# Mutating a nanobody against a ChsH2 OB-fold protein

The target was a ChsH2 C-terminal OB-fold domain-containing protein from the Terrabacteria group.

Target sequence: MSRSAEENIIYEGRIRMPYTWAAGETSSYFLTQLRDHAKLWGTRCSACQMIFIPPRKNCPRCVTADTNWVELPSRGVLQTYTVINFSEPLLQPSEPPYIYGIVKLDGADTGLTHFLGEVDPEKLRTGMRMEAVFKKKEERCGRITDLLYFRPEGGSGL

Starting nanobody, numbered sequentially along the chain: QVQLVESGGGVVQPGRSLRLSCAASGSTFVILSMGWYRQAPGKQRELVASIGGLVIKTNYADSVKGRFTISRDNSKNTMYLQMNSLKPEDTAVYYCYALYYDYDYDGEVSFYDYWGQGTQVTVSS

Predicted starting complex, target first:
Amino acid sequence: MSRSAEENIIYEGRIRMPYTWAAGETSSYFLTQLRDHAKLWGTRCSACQMIFIPPRKNCPRCVTADTNWVELPSRGVLQTYTVINFSEPLLQPSEPPYIYGIVKLDGADTGLTHFLGEVDPEKLRTGMRMEAVFKKKEERCGRITDLLYFRPEGGSGL
Amino acid sequence: QVQLVESGGGVVQPGRSLRLSCAASGSTFVILSMGWYRQAPGKQRELVASIGGLVIKTNYADSVKGRFTISRDNSKNTMYLQMNSLKPEDTAVYYCYALYYDYDYDGEVSFYDYWGQGTQVTVSS
């Protein structure tokens, strides 16, 4: 589809992140904490003690075990990433790439998939320390994008 | 509703400069990239310059390298195109473009693009 000035085209591309948010009470608490406090919360299984983020009401390993909320640091380790060169054959033979990665927050047993930012793609390495960047409080609206991206700590990805 | 508002176009003599601005408003989505395209009469629209919203990278068409500079002021959600040493072949309607993304309820990423209405740049003696 062309994105020319002569056509009023809405383009919608989809990328499936490798996790699924649970609807309802659990996602509401997580997003409210993100919106109001810029905090990332996971859940700990009462049985196996694993800590999940995104949060889960029930432990996916123990099925019936309850979980309890745990605040996680907004820092972690880059486990893996994908550099995607977006192209639209009719409109942009060259556009800046975007990057998403899996960041394992300190204290979590699962990774959190999100976009990376403030980074030169050629400087990224797995194992880098990463930190979250959040929207300013007045711009946060209770969506996952209130977490803008993860960036290398101390500017190491520049 | 996202709005992209261009300003700064006009009529100038060859060798002069113009600065175009594009202010983005009306969205809770995150800007993935922004850019300037232009379309001269009888020609296809072409990319002039682009700048990453998250990734630190700029791209320029060969015809404008060294003369044009794209930049962003993230605090104002505004993109600029500084156009120096303008030539008659730079005459065109210049369009602001922005690519946004968001996550939906099921964790899928959706991309949305928006175009401004364009601003005319005319370089003639």
């Amino acid at each position: 589809m062309s994105r020319s000035a002569e056509e009023n085209i809405i383009y919608e591309g989809r990328i499936r992140m490798p996790y699924t948010w649970a609807a309802g009470e659990t996602s509401s608490y997580f997003l409210t904490q993100l919106r109001d406090h810029a905090k990332l919360w996971g859940t700990r299984c009462s049985a196996c003690q694993m800590i999940f983020i995104p949060p889960r009401k029930n432990c996916p390993r123990c099925v019936t075990a309850d979980t309890n909320w745990v605040e996680l640091p907004s820092r972690g380790v880059l486990q893996t990433y994908t550099v995607i060169n977006f192209s639209e054959p009719l409109l942009q033979p060259s556009e800046p790439p975007y990057i998403y990665g899996i960041v394992k927050l300190d204290g979590a047993d699962t990774g959190l998939t999100h976009f990376l930012g403030e980074v030169d793609p050629e400087k990224l390495r797995t194992g880098m320390r990463m930190e979250a960047v959040f929207k300013k409080k007045e711009e946060r609206c209770g969506r996952i994008t209130d977490l803008l991206y993860f960036r290398p700590e101390g500017g190491s990805g520049l | 509703q996202v709005q992209l508002v261009e300003s700064g176009g006009g009529v100038v003599q060859p060798g002069r400069s113009l600065r175009l601005s594009c202010a983005a408003s009306g969205s809770t989505f995150v800007i993935l990239s922004m850019g300037w395209y232009r379309q001269a009469p009888g020609k296809q629209r072409e990319l002039v310059a682009s700048i990453g919203g998250l990734v630190i990278k700029t791209n320029y068409a060969d015809s404008v390298k060294g003369r044009f500079t794209i930049s962003r002021d993230n605090s104002k959600n505004t993109m600029y195109l500084q156009m120096n040493s303008l030539k008659p072949e730079d005459t065109a309607v210049y369009y602001c473009y922005a690519l946004y993304y968001d996550y939906d309820y099921d964790g899928e990423v959706s991309f949305y693009d928006y175009w401004g209405q364009g601003t005319q740049v005319t370089v003639s003696s």

All structures and binding outcomes here were predicted by computation, not measured.

## Candidate 1

The mutations p.Ile51Tyr/p.Leu99Ile/p.Gly107His underperformed the starting design in silico. Originally, Ile51 in CDR2 had grazed target Pro96, while in CDR3 Leu99 had rested against target Phe86 and Gly107 had brushed target Met17 and Trp21. The variant yielded no reliable binding pose, leaving the cause unclear, and the starting design remained the current lead.

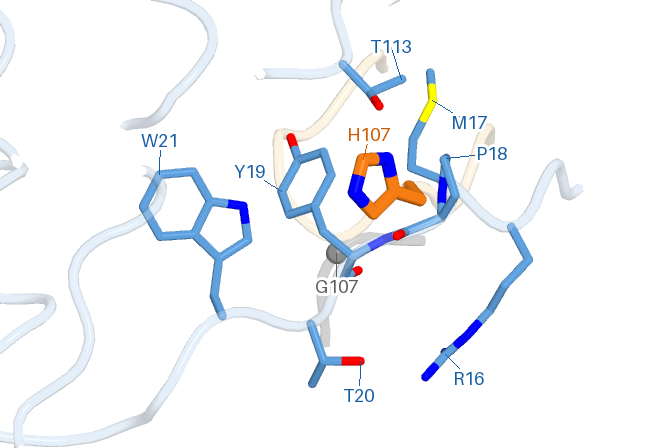
p.Gly107His overlaid on the earlier pose near target Met17 and Trp21, with the old side chain gray, the new one orange and target residues blue. The close-ups each come from a single predicted structure, whose polar contacts are dashed; only those that persist from model to model count as bonds in the text.

## Candidate 2

With p.Ile51Met/p.Tyr103Leu, the nanobody greatly outperformed the starting design in silico. Met51 still only grazed target Pro96. In CDR3, Leu103 lost tyrosine's hydrogen bonds to target His114 and Arg143 and its contact with Met17, instead packing against target Tyr100, His114 and Ile144. The pose shifted, bringing binder Tyr105 onto target Phe30, Pro54 and Pro55. That rearrangement may have mattered more than leucine itself. Both mutations were carried forward.

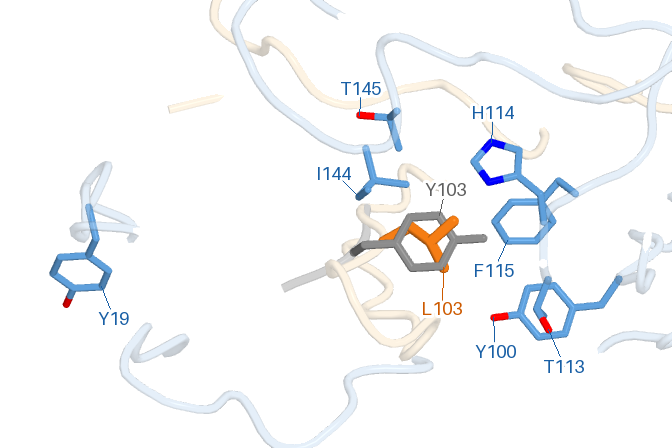
p.Tyr103Leu beside target Tyr100, His114 and Ile144.

## Candidate 3

The CDR3 pair p.Tyr100Phe/p.Tyr105Asp underperformed the current lead in silico and was dropped. Binder position 100 made no stable contact either way. Tyr105 had lain against target Ser27, Phe30, Pro54 and Ile144, whereas Asp105 made only a backbone hydrogen bond to target Trp21 as the pose moved. Losing the ring plausibly hurt because this lead used it for packing.

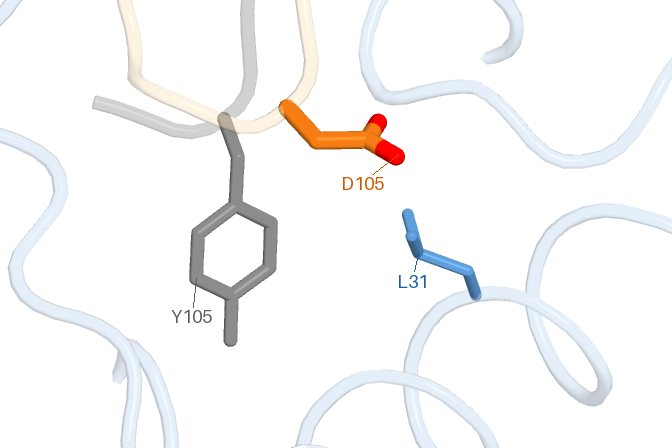
p.Tyr105Asp near target Leu31, with the old binder overlaid on the new pose.

## Candidate 4

In silico, p.Val30Arg/p.Leu103Tyr/p.Asp113Lys outperformed the current lead, which it replaced. In a shifted pose, the restored Tyr103 packed against target Tyr19, Phe115, Ile144 and Thr145 and hydrogen-bonded to Tyr19, His114 and Arg143. Lys113 formed a salt bridge with target Glu95, where aspartate had only skimmed the target's N-terminus. These gains may have outweighed a drawback in CDR1, where Arg30 lost valine's contact with target Leu148 and approached the likewise positive target Lys135.

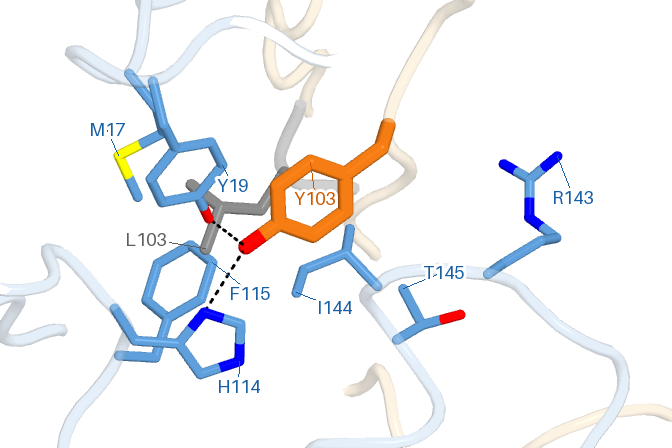
p.Leu103Tyr among target Tyr19, His114, Phe115 and Ile144.

## Candidate 5

Next, p.Val55Met/p.Tyr103Leu/p.Lys113Arg underperformed in silico by a wide margin and was discarded. Met55 kept valine's contacts with target Ile99 and Pro121, and Arg113 preserved the salt bridge. Leu103, however, held only target Ile144, and the altered pose broke binder Ile56's backbone pairing with target Val119. Leucine had been part of a large gain in candidate 2, so its value probably depended on the pose and the accompanying residues.

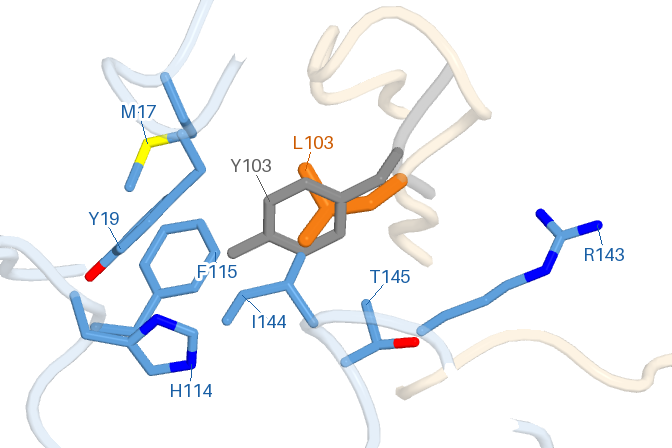
p.Tyr103Leu near target Tyr19, Phe115 and Ile144.

## Candidate 6

The combination p.Leu32Arg/p.Lys57Leu/p.Lys113Phe also heavily underperformed the current lead in silico. Leu32 in CDR1 had packed against target Tyr98, Lys57 in CDR2 had skimmed target Pro96 and Pro97, and Lys113 had paired with target Glu95. No dependable pose emerged. Putting a charge at a hydrophobic contact and removing a salt bridge were both plausible causes, and none of the mutations was kept.

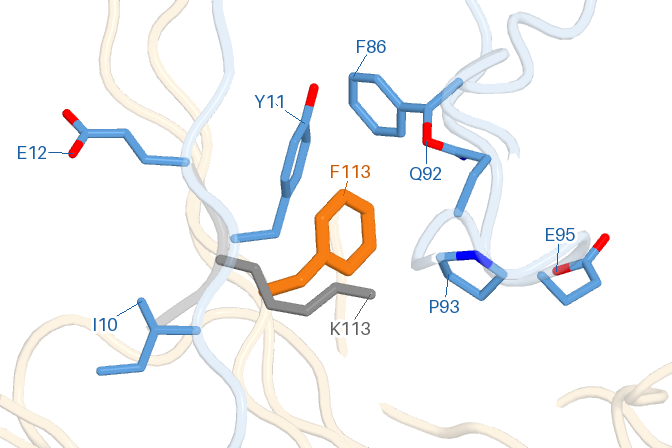
p.Lys113Phe near target Glu12, Phe86 and Glu95.

## Candidate 7

Introducing p.Ser50Ile/p.Leu54Tyr/p.Tyr112Val gave a design that underperformed in silico, so the current lead stood. In CDR2, Ile50 still touched target Pro96, and Tyr54 reproduced leucine's contacts with target Phe115, Tyr149 and Glu118. Val112 even firmed up a faint contact with target Ile10. These local contacts did not explain the decline, although binder Tyr37 and Leu47 both let go of target Glu95.

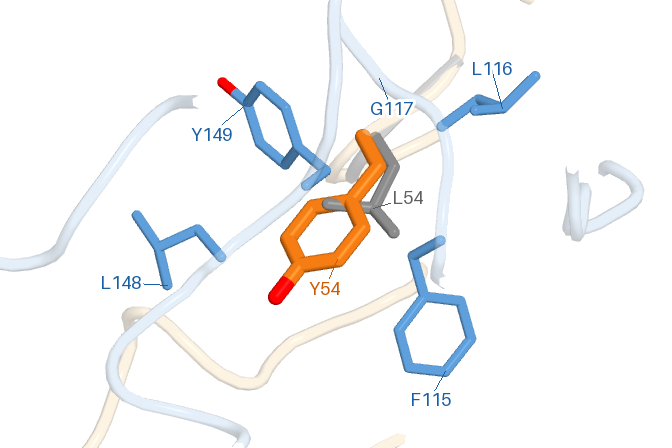
p.Leu54Tyr beside target Phe115 and Tyr149.

## Candidate 8

The set p.Ser50Gln/p.Val55Tyr/p.Tyr97Lys sharply underperformed in silico and was set aside. Ser50 had sat against target Pro96, Val55 against target Ile99 and Pro121, and Tyr97 against target Glu95. Larger side chains at 50 and 55 may have crowded this proline-rich surface, but without a credible pose that remained conjecture.

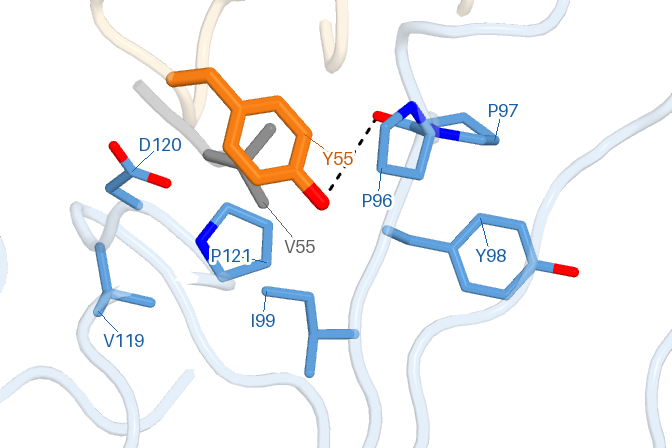
p.Val55Tyr near target Pro97, Ile99 and Pro121.

## Candidate 9

Carrying p.Gly52Thr/p.Leu99Ser/p.Tyr105Asp, this candidate severely underperformed the current lead in silico and went no further. Gly52 had lain near target Pro96, Leu99 had covered target Phe86, and Tyr105 by now had no lasting contact. The variant could not be placed with confidence. Small, polar serine may have been a poor partner for the phenyl ring, or threonine may have needed room that glycine did not.

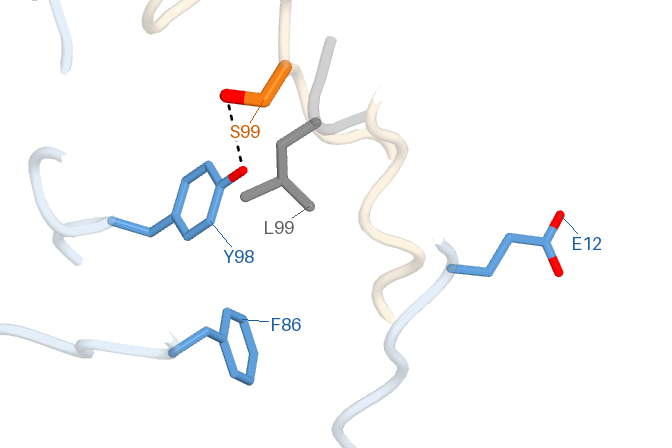
p.Leu99Ser near target Glu12, Phe86 and Tyr98.

## Candidate 10

The mutations p.Arg30Ile/p.Tyr103Trp/p.Tyr105Asp outperformed the current lead in silico, and all were adopted. Ile30 removed the positive charge near target Lys135 and regained packing against target Leu148. Trp103 gave up tyrosine's side-chain hydrogen bonds but kept its packing and spread onto target Met17 and His114, suggesting that a broad ring suited this largely hydrophobic pocket. Binder Gly107 also gained a backbone bond to target Met17.

Asp105 merely brushed target Trp21. Unlike in candidate 3, the tyrosine it replaced had no steady contacts to lose.

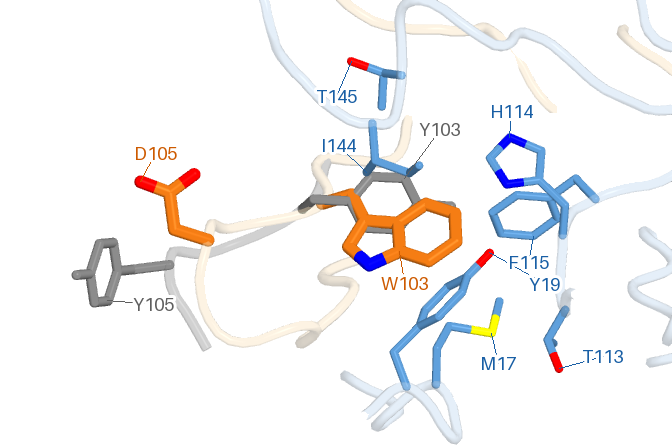
p.Tyr103Trp/p.Tyr105Asp, with target Met17, Tyr19, His114, Phe115 and Ile144.

## Candidate 11

Within CDR3, p.Tyr101Leu/p.Ser110Val/p.Phe111Ile underperformed the current lead in silico and was not retained. Leu101 exchanged target Thr145 for Tyr98, while position 110 stayed peripheral. Phe111 had packed against target Ile15, Tyr98 and Phe115, with its backbone paired to target Glu12 and Gly13. Ile111 paired with target Ile10 and Tyr11 instead, suggesting that the loop had slipped along the target strand without its aromatic anchor.

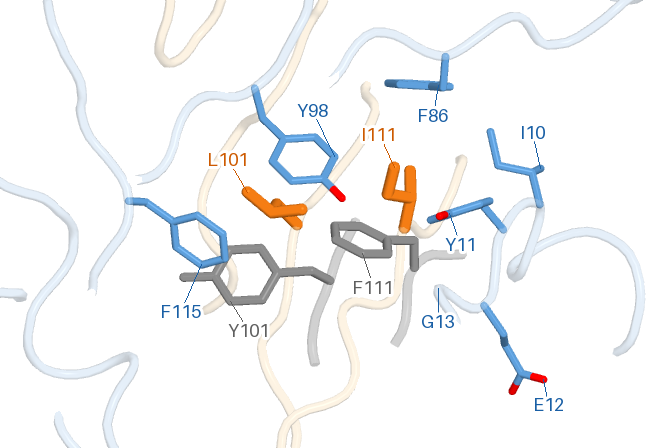
p.Tyr101Leu/p.Phe111Ile, with target Ile10, Tyr11, Tyr98 and Phe115.

## Candidate 12

At two of the same positions, p.Tyr101Met/p.Phe111Gly likewise underperformed in silico, leaving the current lead in place. Met101 kept target Phe115 but traded Thr145 for Ile15. Gly111, having no side chain, lost phenylalanine's packing, and the backbone pairing went too. Binder Trp103 also lost three packing partners, hinting that these CDR3 rings supported one another.

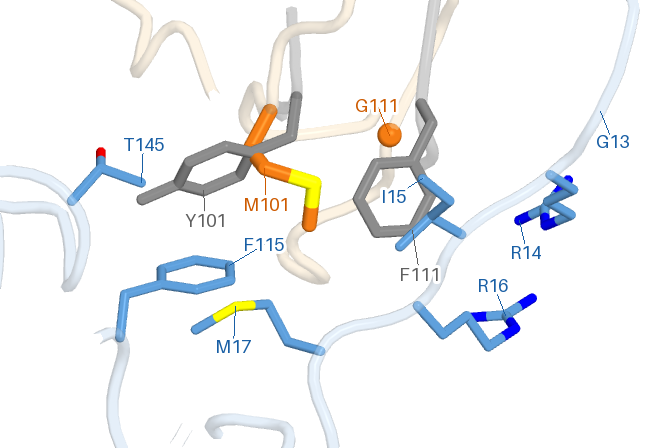
p.Tyr101Met/p.Phe111Gly, with target Gly13, Ile15, Phe115 and Thr145.

## Candidate 13

The current lead was retained over p.Lys57Leu/p.Tyr97Ser/p.Phe111Arg, which underperformed it drastically in silico. Leu57 still met target Pro96, but Ser97 scarcely reached target Glu95. Arg111 preserved the backbone pairing and hydrogen-bonded to target Tyr98, yet lost target Ile15 and Phe115. A charged side chain was probably a poor substitute in this hydrophobic cluster.

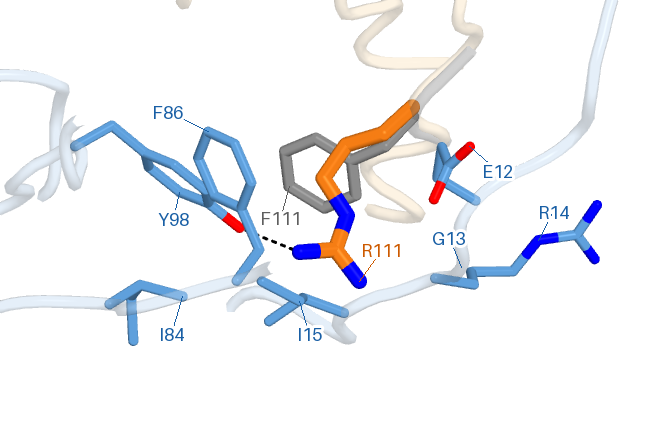
p.Phe111Arg near target Gly13, Ile15 and Tyr98.

## Candidate 14

In silico, p.Ser50Thr/p.Ile56Phe/p.Phe111Tyr strongly underperformed and was rejected. Thr50 stayed on target Pro96, and Phe56 kept the backbone bond to target Val119. Tyr111, though only a hydroxyl larger, left phenylalanine's site for target Tyr11 and Phe86, and binder Val109 lost its backbone pairing with target Ile15. The site may have had no room for the extra polar group.

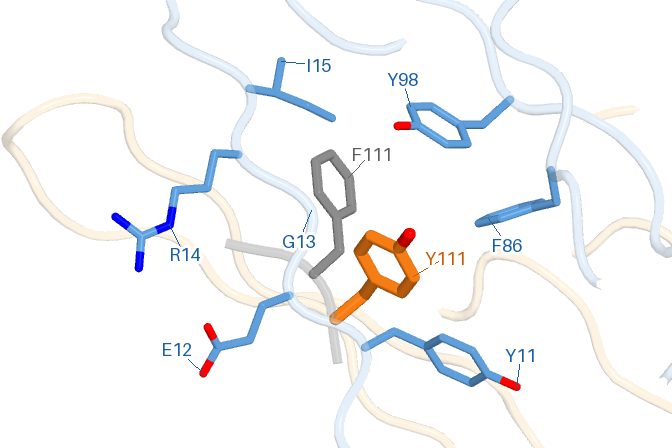
p.Phe111Tyr near target Tyr11, Ile15, Phe86 and Tyr98.

## Candidate 15

The pair p.Lys57Trp/p.Tyr101Leu underperformed the current lead in silico and was left behind. Trp57 extended lysine's contact with target Pro96 to Ser94 and Glu95, but the pose shifted and framework residues Tyr37 and Leu47 lost their hold on that target loop. Leu101 kept target Phe115 but not Thr145. The larger footprint at 57 apparently did not offset these losses.

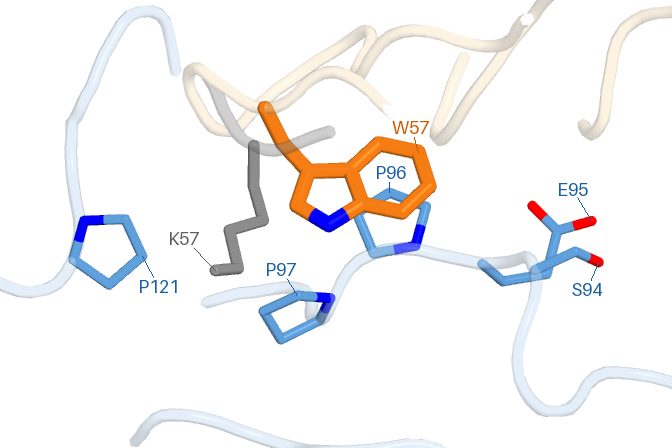
p.Lys57Trp beside target Ser94, Glu95 and Pro96.

## Candidate 16

With p.Leu54Gln/p.Tyr101Phe, the design underperformed dramatically in silico, and the current lead was unchanged. Gln54 gained a hydrogen bond to the backbone of target Leu148 but lost leucine's packing on target Phe115. Phe101 kept tyrosine's contacts with target Phe115 and Thr145. A polar amide in a hydrophobic site was the likelier cause, though an effect of the missing hydroxyl could not be excluded.

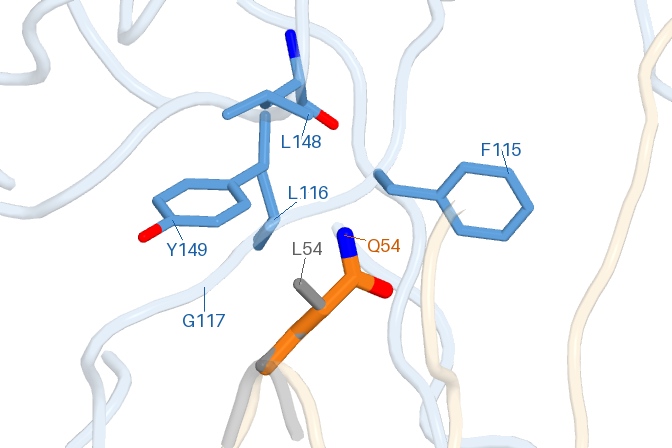
p.Leu54Gln near target Phe115, Leu148 and Tyr149.

## The resulting design

Candidate 10 was the best overall. It greatly outperformed the starting nanobody in silico, had a confidently predicted interface, and carried the net changes p.Val30Ile/p.Ile51Met/p.Tyr103Trp/p.Tyr105Asp/p.Asp113Lys.

Final sequence: QVQLVESGGGVVQPGRSLRLSCAASGSTFIILSMGWYRQAPGKQRELVASMGGLVIKTNYADSVKGRFTISRDNSKNTMYLQMNSLKPEDTAVYYCYALYYDWDDDGEVSFYKYWGQGTQVTVSS

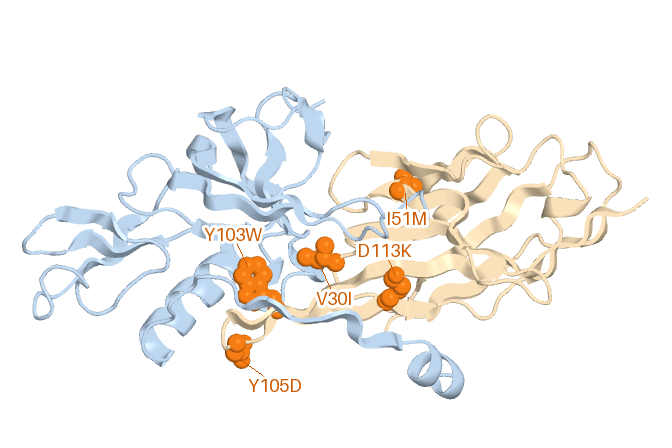
The final complex, with the target pale blue, the binder pale orange and side chains differing from the start as orange spheres.

## What the predictions favored

Because mutations always came in groups, each preference was an inference. The predictions favored CDR3 rings around target Phe115: tryptophan at binder 103, tyrosine at 101 and phenylalanine at 111. Every candidate that replaced either of the last two underperformed. CDR3 also paired its backbone with the target strand around Gly13 and Ile15, as CDR2 did with target Glu118 and Val119.

The favored design had aliphatic side chains at binder 30, 32, 54, 55, 56 and 99, and small ones at 50 and 52. Its charges were complementary, with binder Asp102 facing target Arg143, Glu108 facing target Arg14 and Arg16, and Lys113 facing target Glu95.

The predictions argued against polar or charged residues at 32, 54, 99 and 111, extra bulk in CDR2 beside the target's prolines, and perhaps positive charge near target Lys135.